# Sequence variants of a minibinder against a bacterial Amphi-Trp domain-containing protein

The starting design was a 90-residue minibinder, modelled with two strands and two helices against a bacterial Amphi-Trp domain-containing protein. All structures were computed, and every verdict on binding came from a predicted score for the interface, not from a measurement.

Target sequence, possibly a single domain: MGREIVLFKSEEKKSRGEAAAFLRELADKLEAGRIALRQAGEETVLEPSEMLELEVKAEEETKSKGVQLSLEVELVWYPGAQDKPGGVRLG

Starting binder: GPNEALLSKENTSDNRLIVRDWLNKDGDPEATIILLDAAIDFLRRLRDLARRAGDRRGARAWQAAIEFLERARREAEERRRRERRERGEQ

Predicted structure:
């Protein structure tokens, strides 16, 4: 079996306000059905289908530097779901 | 700095997206509350998306994650009130 291939990955230290803004914007893009991910001049566009599988994990872990809260969200969809003719007209 | 968060975004295929976010609870409680409010809103909106997509099994996991973050927010709010009292603020 082949190795997992990463198409796009970004990991950045941000202020909490900047991270908050990102999460709010991501929610907007998910509701609109189109997400553009950019880093280093490269762009990957995702268009989640109406058929979504979502996993969520929220944890608390004690580390040497203090207690860390973490949130992980995974979205999975299956290509080939047909958009209805009158459904999505925007983009 | 003390108000930092680590934000990680990863796409492993055309049909999968993983978003990870971390913060230390020892940071500024005001900034912590701002991020937790956004994360709770994010989870609520994704829960609604999952419900519309027919993902009934995930509903309890979403609610549990939301409640976990809500507890963390209440802790940050209590810490903010305590620090304001110690400084003589209300």
């Amino acid at each position: 079996m082949g190795r997992e291939i990463v198409l796009f990955k970004s990991e950045e230290k941000k202020s909490r306000g900047e991270a908050a803004a990102f999460l709010r914007e991501l929610a907007d893009k998910l509701e609109a059905g189109r997400i553009a991910l950019r880093q280093a001049g490269e762009e990957t566009v995702l268009e989640p289908s109406e058929m979504l599988e979502l996993e969520v994990k929220a944890e608390e872990e004690t580390k040497s530097k203090g207690v860390q809260l973490s949130l992980e969200v995974e979205l999975v969809w299956y290509p080939g779901a047909q958009d209805k003719p009158g459904g999505v007209r925007l983009g | 700095g003390p108000n930092e968060a680590l934000l990680s975004k990863e796409n492993t295929s055309d049909n999968r997206l993983i978003v990870r976010d971390w913060l230390n609870k020892d940071g500024d409680p005001e900034a912590t509350i701002i991020l937790l409010d956004a994360a709770i809103d994010f989870l609520r909106r994704l829960r609604d998306l999952a419900r519309r997509a027919g993902d009934r099994r995930g509903a309890r996991a979403w609610q549990a994650a939301i409640e976990f973050l809500e507890r963390a927010r209440r802790e940050a709010e209590e810490r903010r009130r305590r620090e304001r009292r110690e400084r003589g603020e209300q």

The binder's first strand paired with the target backbone from Leu7 to Lys14, and its second ran along target Leu69 to Trp77. Its first helix lay against the target helix spanning Arg16 to Glu31, while its second covered the target strand around Val56 and Ala58. Below, residues belong to the binder unless identified as the target's.

## Trial 1: Arg16Val and Asp55Phe

Arg16Val with Asp55Phe came out far behind the starting design in the prediction. Arg16, on the second strand, had formed a salt bridge with target Glu74 and rested on target Val76, whereas loop residue Asp55 only grazed the target. The variant could not be placed reliably. Losing the charge pair is a plausible cause, but the mutations were not tested separately.

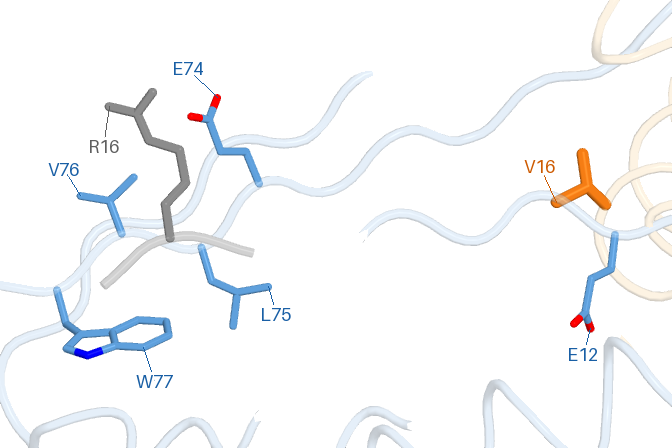
Arg16Val overlaid on the earlier pose, with the old side chain gray, the new one orange and target residues, including Glu74 and Val76, blue. These views use one predicted model apiece and draw its polar contacts as dashes; only those that persist from model to model count as bonds in the text.

## Trial 2: Leu6Arg and Arg16Ser

Leu6Arg and Arg16Ser together were predicted to diminish binding greatly. Leu6 had lain against target Glu11 from the first strand, and no dependable model showed the new contacts. Serine, like valine, cannot form a salt bridge with target Glu74, so both trials suggested a role for Arg16 without isolating it.

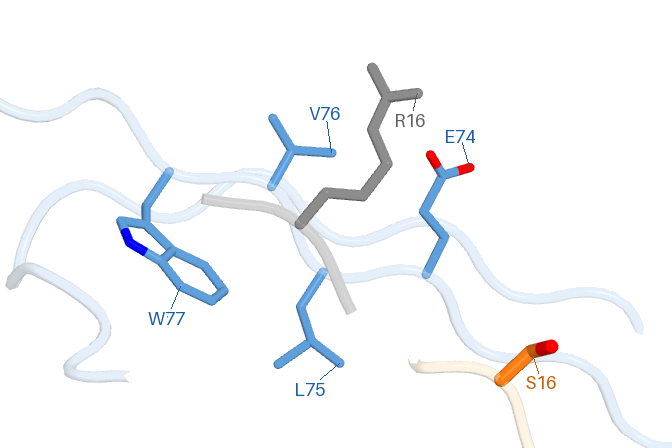
Arg16Ser overlaid on the earlier pose, beside target Glu74 and Val76.

## Trial 3: Trp22Tyr and Ile34Trp

The variant carrying Trp22Tyr and Ile34Trp was inferior to the start by the score. On the second strand, tyrosine kept the contacts with target Gln68 and Ser70. On the first helix, Trp34 merely brushed the target despite its bulk. Elsewhere, Glu4 lost a backbone hydrogen bond to target Arg16, but the contacts offered no clear explanation.

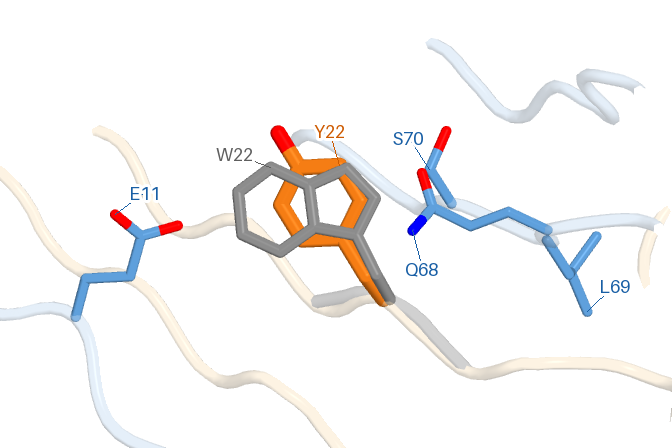
Trp22Tyr near target Gln68 and Ser70.

## Trial 4: Lys9Ile

Lys9Ile was predicted to boost binding. This first-strand position gave up a side-chain hydrogen bond to target Ser10 but kept its backbone pairing, and it now touched target Leu37 as well as Phe22. Isoleucine favors strands and probably suited these nonpolar neighbors better than a charged lysine. Ser13 also gained a backbone hydrogen bond with target Ile5. The variant became the best design so far.

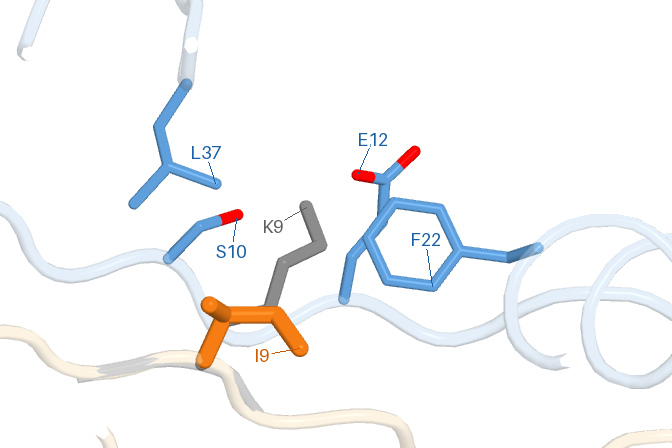
Lys9Ile among target Ser10, Phe22 and Leu37.

## Trial 5: Leu35Lys and Leu69Ala

Combining Leu35Lys with Leu69Ala gave a design far inferior by the score to the best design so far. Leu35, on the first helix, had nestled against target Arg16, Ala19 and Ala20, and Leu69, on the second, against target Ala58. The variant's placement was uncertain. Either a charge in a packed site or the loss of nonpolar bulk could have been responsible.

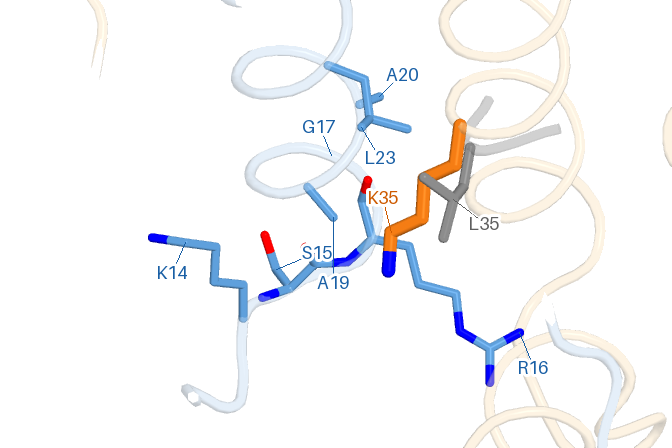
Leu35Lys overlaid on the earlier pose, near target Arg16, Ala19 and Ala20.

## Trial 6: Thr12Arg and Leu17Tyr

With Thr12Arg and Leu17Tyr, the design fell far behind in the prediction. Thr12 had touched target Glu4, Ile5 and Val6, and Leu17 had reached from the second strand to target Leu46 and Leu75. No trustworthy arrangement emerged. A larger, more polar tyrosine may have fitted poorly among those leucines, though Arg12 could also have contributed.

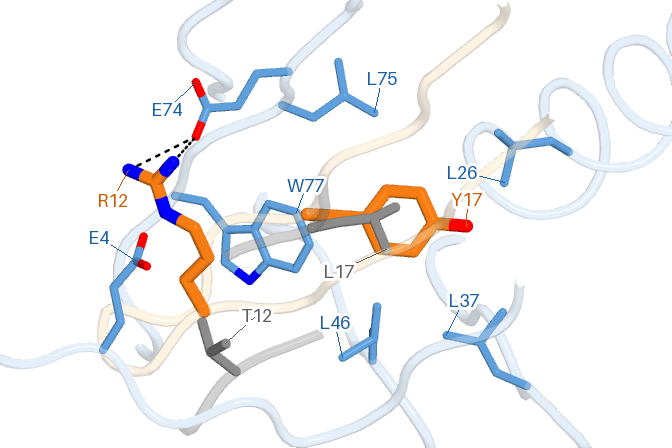
Leu17Tyr and Thr12Arg with target Glu4, Leu46 and Leu75.

## Trial 7: Ile9Ser and Leu23Phe

The pair Ile9Ser and Leu23Phe was predicted to diminish binding. Ser9 held the backbone pairing with target Ser10 but no longer reached target Phe22 or Leu37. Phe23, on the second strand, reproduced leucine's contacts with target Arg16 and Leu69. The lost nonpolar packing at position 9 was therefore the likelier explanation.

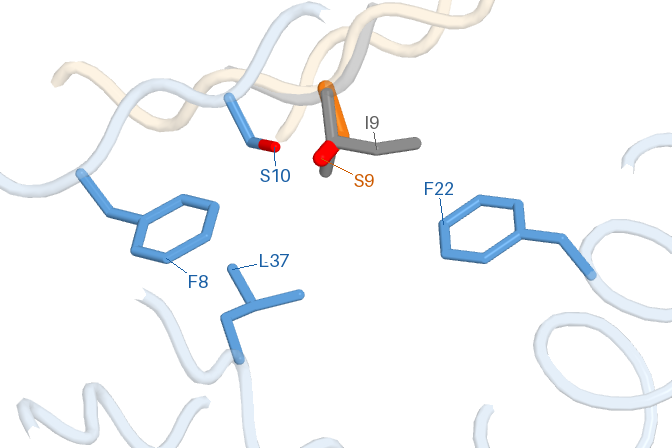
Ile9Ser beside target Ser10, Phe22 and Leu37.

## Trial 8: Asn11Ala and Trp22Asp

Asn11Ala with Trp22Asp came out ahead in the prediction. On the first strand, Ala11 retained the backbone hydrogen bonds with target Leu7 and Phe8 and still met target Leu46, although it stopped packing against target Leu7. Asp22 kept target Gln68 and lost target Ser70. Removing a polar amide from nonpolar surroundings may have helped, but the gain belonged to the pair. Both mutations were carried forward.

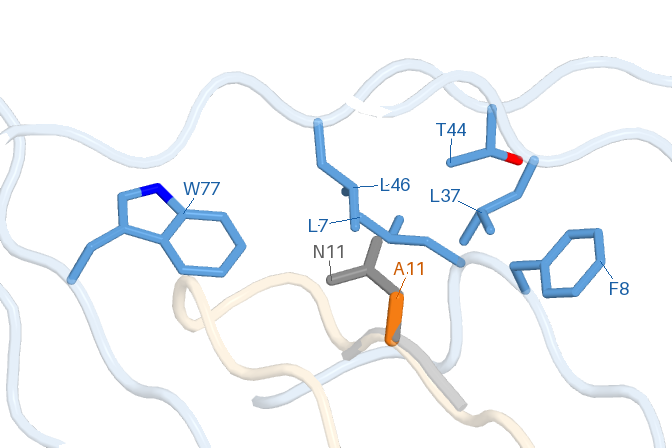
Asn11Ala near target Leu7, Phe8 and Leu46.

## Trial 9: Asp22Trp and Ala38Gly

Asp22Trp and Ala38Gly left the score about level, and neither was kept. Tryptophan recovered the contact with target Ser70, while Gly38, on the first helix, largely lost touch with target Ala20 and Arg24. Unless the two effects cancelled, this hinted that position 22 had mattered less than position 11 in the preceding trial.

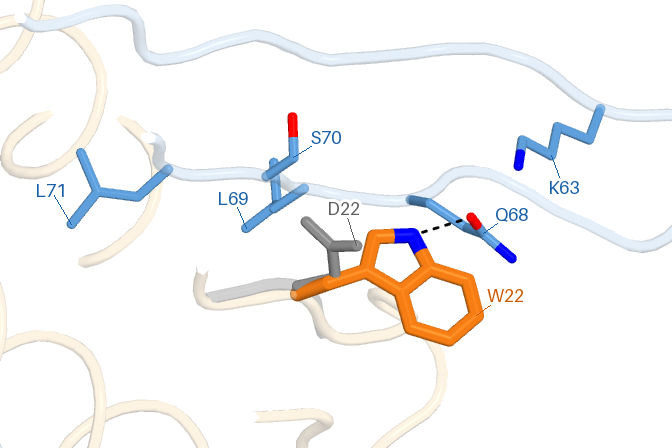
Asp22Trp alongside target Gln68 and Ser70.

## Trial 10: Ser8Met

Ser8Met made no appreciable difference to predicted binding and was not retained. Serine had only skimmed target Ser10 and Glu11 from the first strand, and methionine lay more fully against the glutamate. A nonpolar chain apparently gained little from this charged neighbor.

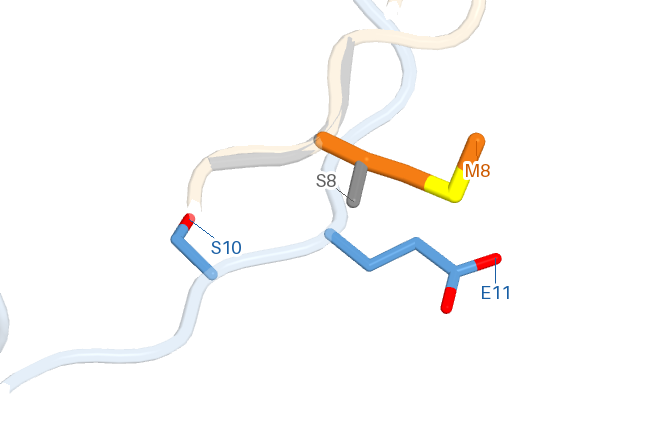
Ser8Met next to target Ser10 and Glu11.

## Trial 11: Ser8Thr and Ala11Lys

Ser8Thr plus Ala11Lys was inferior by the score. Thr8 stayed at the fringe of the interface. Lys11 preserved the backbone pairing and reached target Trp77 in addition to Leu46, while Thr12 lost contact with target Ile5. The cost of a charge among nonpolar residues may have outweighed the extra reach.

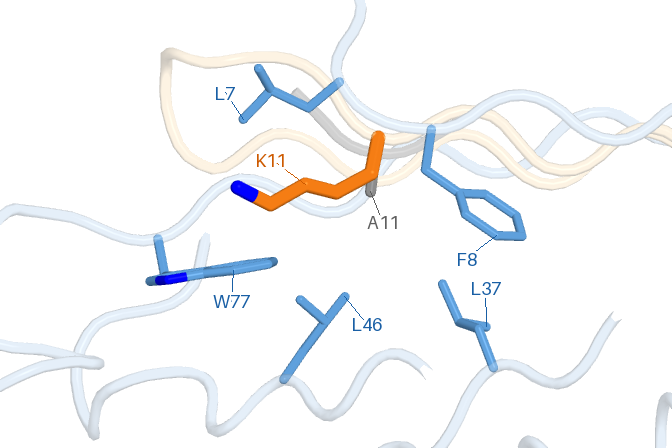
Ala11Lys among target Phe8, Leu46 and Trp77.

## Trial 12: Ala11Ile and Leu46Ile

Together, Ala11Ile and Leu46Ile were predicted to diminish binding sharply. Ile11 added packing against target Leu7, Phe8 and Leu37, and Ile46, on the first helix, touched target Leu54 as well as Leu30. Leu17, however, lost target Leu46. These contacts did not explain so large a drop, though crowding at position 11 or a beta-branched residue in the helix might have contributed.

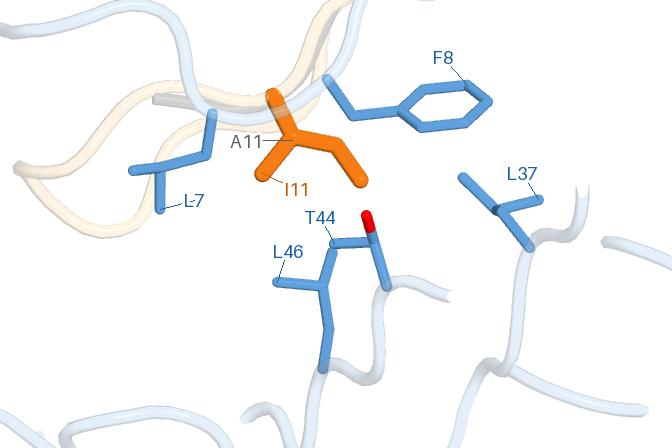
Ala11Ile with target Leu7, Phe8, Leu37 and Leu46.

## Trial 13: Asn3Arg and Asp22Leu

Asn3Arg with Asp22Leu roughly tied with the best design so far in the prediction, and both were set aside. Loop position 3 kept its hydrogen bond with target Arg16, which involved only the backbones. Leu22 added target Ser70 to the existing contact with target Gln68, without evident benefit on this polar surface.

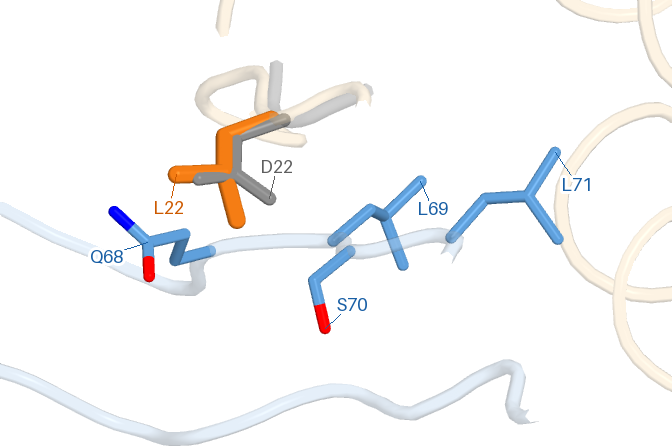
Asp22Leu beside target Gln68 and Ser70.

## Trial 14: Asp22Gly and Ile34Val

After Asp22Gly and Ile34Val, predicted binding was essentially unchanged, and neither was adopted. Glycine gave up the contact with target Gln68, and Val34 remained as marginal to target Gly17 and Ala20 as isoleucine had been. Neither of the replaced side chains seemed to bear much of the interface.

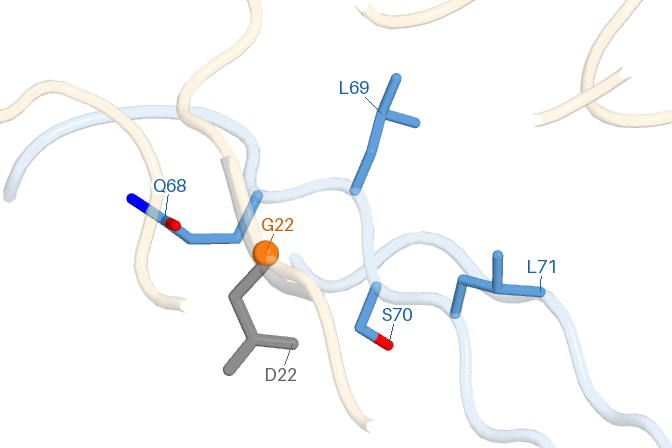
Asp22Gly near target Gln68, Leu69 and Ser70.

## Trial 15: Ile9Tyr

Ile9Tyr came out behind in the prediction. Tyrosine kept the backbone hydrogen bond and the contacts that isoleucine now made with target Phe8 and Phe22, and it also leaned on target Ser10. As a lone mutation, it showed a preference for isoleucine here, perhaps because a large ring with a hydroxyl fitted the nonpolar site less well.

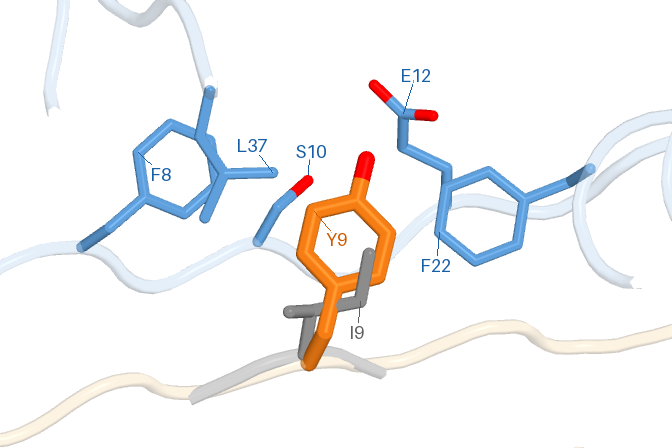
Ile9Tyr among target Phe8, Ser10 and Phe22.

## Trial 16: Ala11Gly and Phe42Trp

Introducing Ala11Gly and Phe42Trp made the design inferior by the score. Gly11 stayed paired with the target backbone but lost target Leu46. On the first helix, Trp42 kept target Leu23, Leu26, Ala27 and Val73 and added target Leu71. Glycine may have loosened the strand, or tryptophan may have crowded a site that phenylalanine already filled.

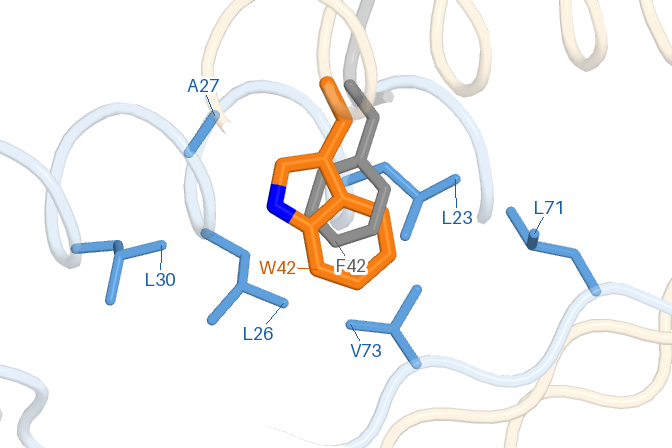
Phe42Trp with target Leu23, Leu26, Ala27, Leu71 and Val73.

## Trial 17: Asp21Leu and Trp62Ala

Asp21Leu combined with Trp62Ala was superior by the score. Leu21 maintained the second strand's backbone hydrogen bond with target Leu71, while Ala62, on the second helix, gave up most of the contact with target Leu54 and Val56. Elsewhere, Leu43 gained contact with target Val56, and binder Leu69 with target Leu69. Removing a charge near nonpolar residues, or letting the helices settle differently, may have helped, but the contacts left the cause open. Both mutations entered the best design so far.

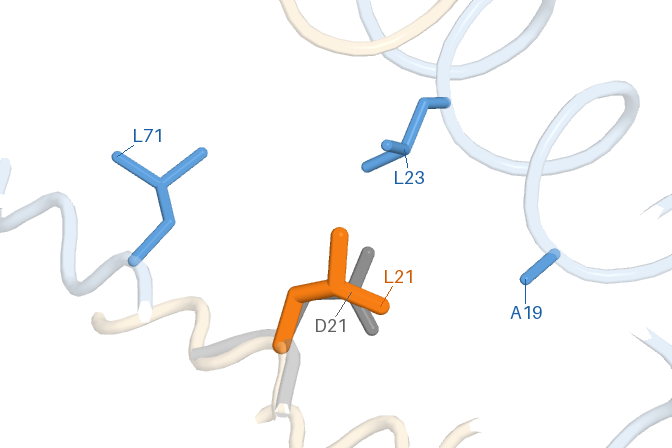
Asp21Leu near target Ala19, Leu23 and Leu71.

## Trial 18: Ile9Leu and Leu46Ala

Ile9Leu and Leu46Ala came out about even with the best design so far in the prediction and were not kept. Leu9 held target Phe8 and Phe22 but lost target Leu37, and Ala46 held target Leu54 but lost target Val73. Gains elsewhere, including a salt bridge from Glu10 to target Lys9, may have compensated.

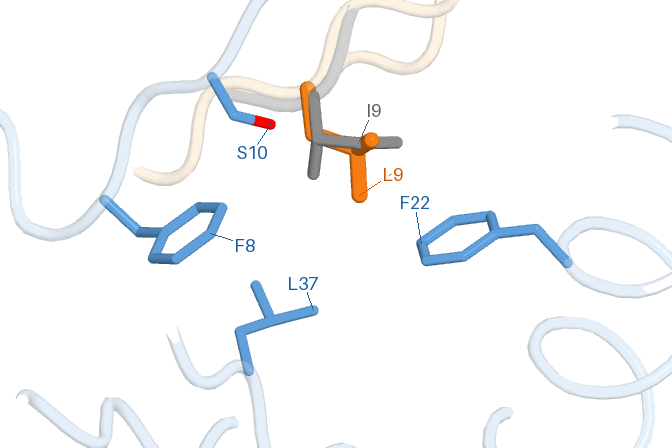
Ile9Leu beside target Phe8, Phe22 and Leu37.

## Trial 19: Asn3Gln and Lys25Leu

Asn3Gln with Lys25Leu was comparable by the score, and neither was carried forward. Gln3 preserved the backbone bond with target Arg16. In the loop after the second strand, Leu25 lost the salt bridge with target Glu60 but still lay against target Glu60, Val67 and Leu69. That charge pair seemed dispensable, although a new hydrogen bond from Asp26 to the backbone of target Val67 may have offset its loss.

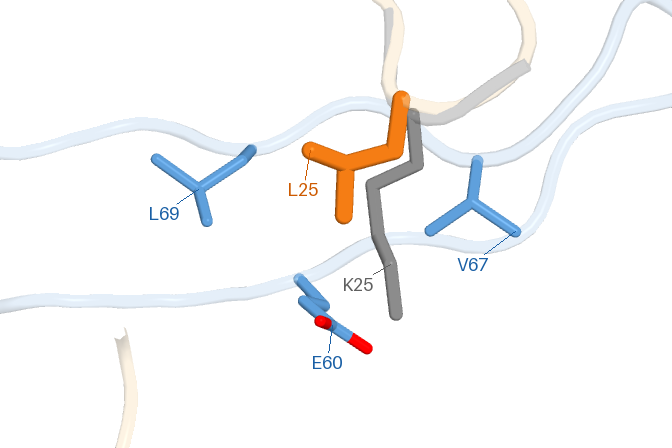
Lys25Leu with target Glu60, Val67 and Leu69.

## The final design

The best design overall came from trial 17 and carried Lys9Ile, Asn11Ala, Asp21Leu, Trp22Asp and Trp62Ala. It was far superior to the start by the score, and its interface was modelled with confidence.

Final binder: GPNEALLSIEATSDNRLIVRLDLNKDGDPEATIILLDAAIDFLRRLRDLARRAGDRRGARAAQAAIEFLERARREAEERRRRERRERGEQ

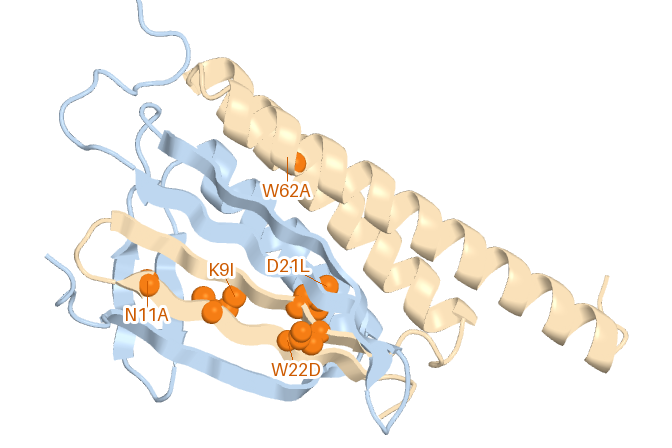
The final complex, with the target pale blue, the binder pale orange and side chains that differ from the start as orange spheres.

## What this target wants from a binder

The predictions favored two strands paired with the target's backbone, supported by nonpolar side chains of suitable size. The clearest case was position 9, facing target Phe8, Phe22 and Leu37, where isoleucine beat lysine and tyrosine, and leucine appeared acceptable. Evidence from paired mutations favored alanine at 11, leucine at 21 together with alanine at 62, and keeping Leu17, Leu35, Phe42 and the Arg16 salt bridge to target Glu74.

The final model also paired Arg20 with target Glu72, Asp41 with target Arg24, and Arg45 with target Asp28 and Glu31, though these were never varied. Positions 3, 8, 22 and 25 accepted some substitutions with little predicted effect.

The predictions argued against polar residues at 9 and, less directly, against glycine or large side chains at 11, losing the charge at 16, tyrosine at 17 and lysine at 35. Extra bulk often added contacts without improving predicted binding, so the favored side chain was one that matched its site in both size and polarity.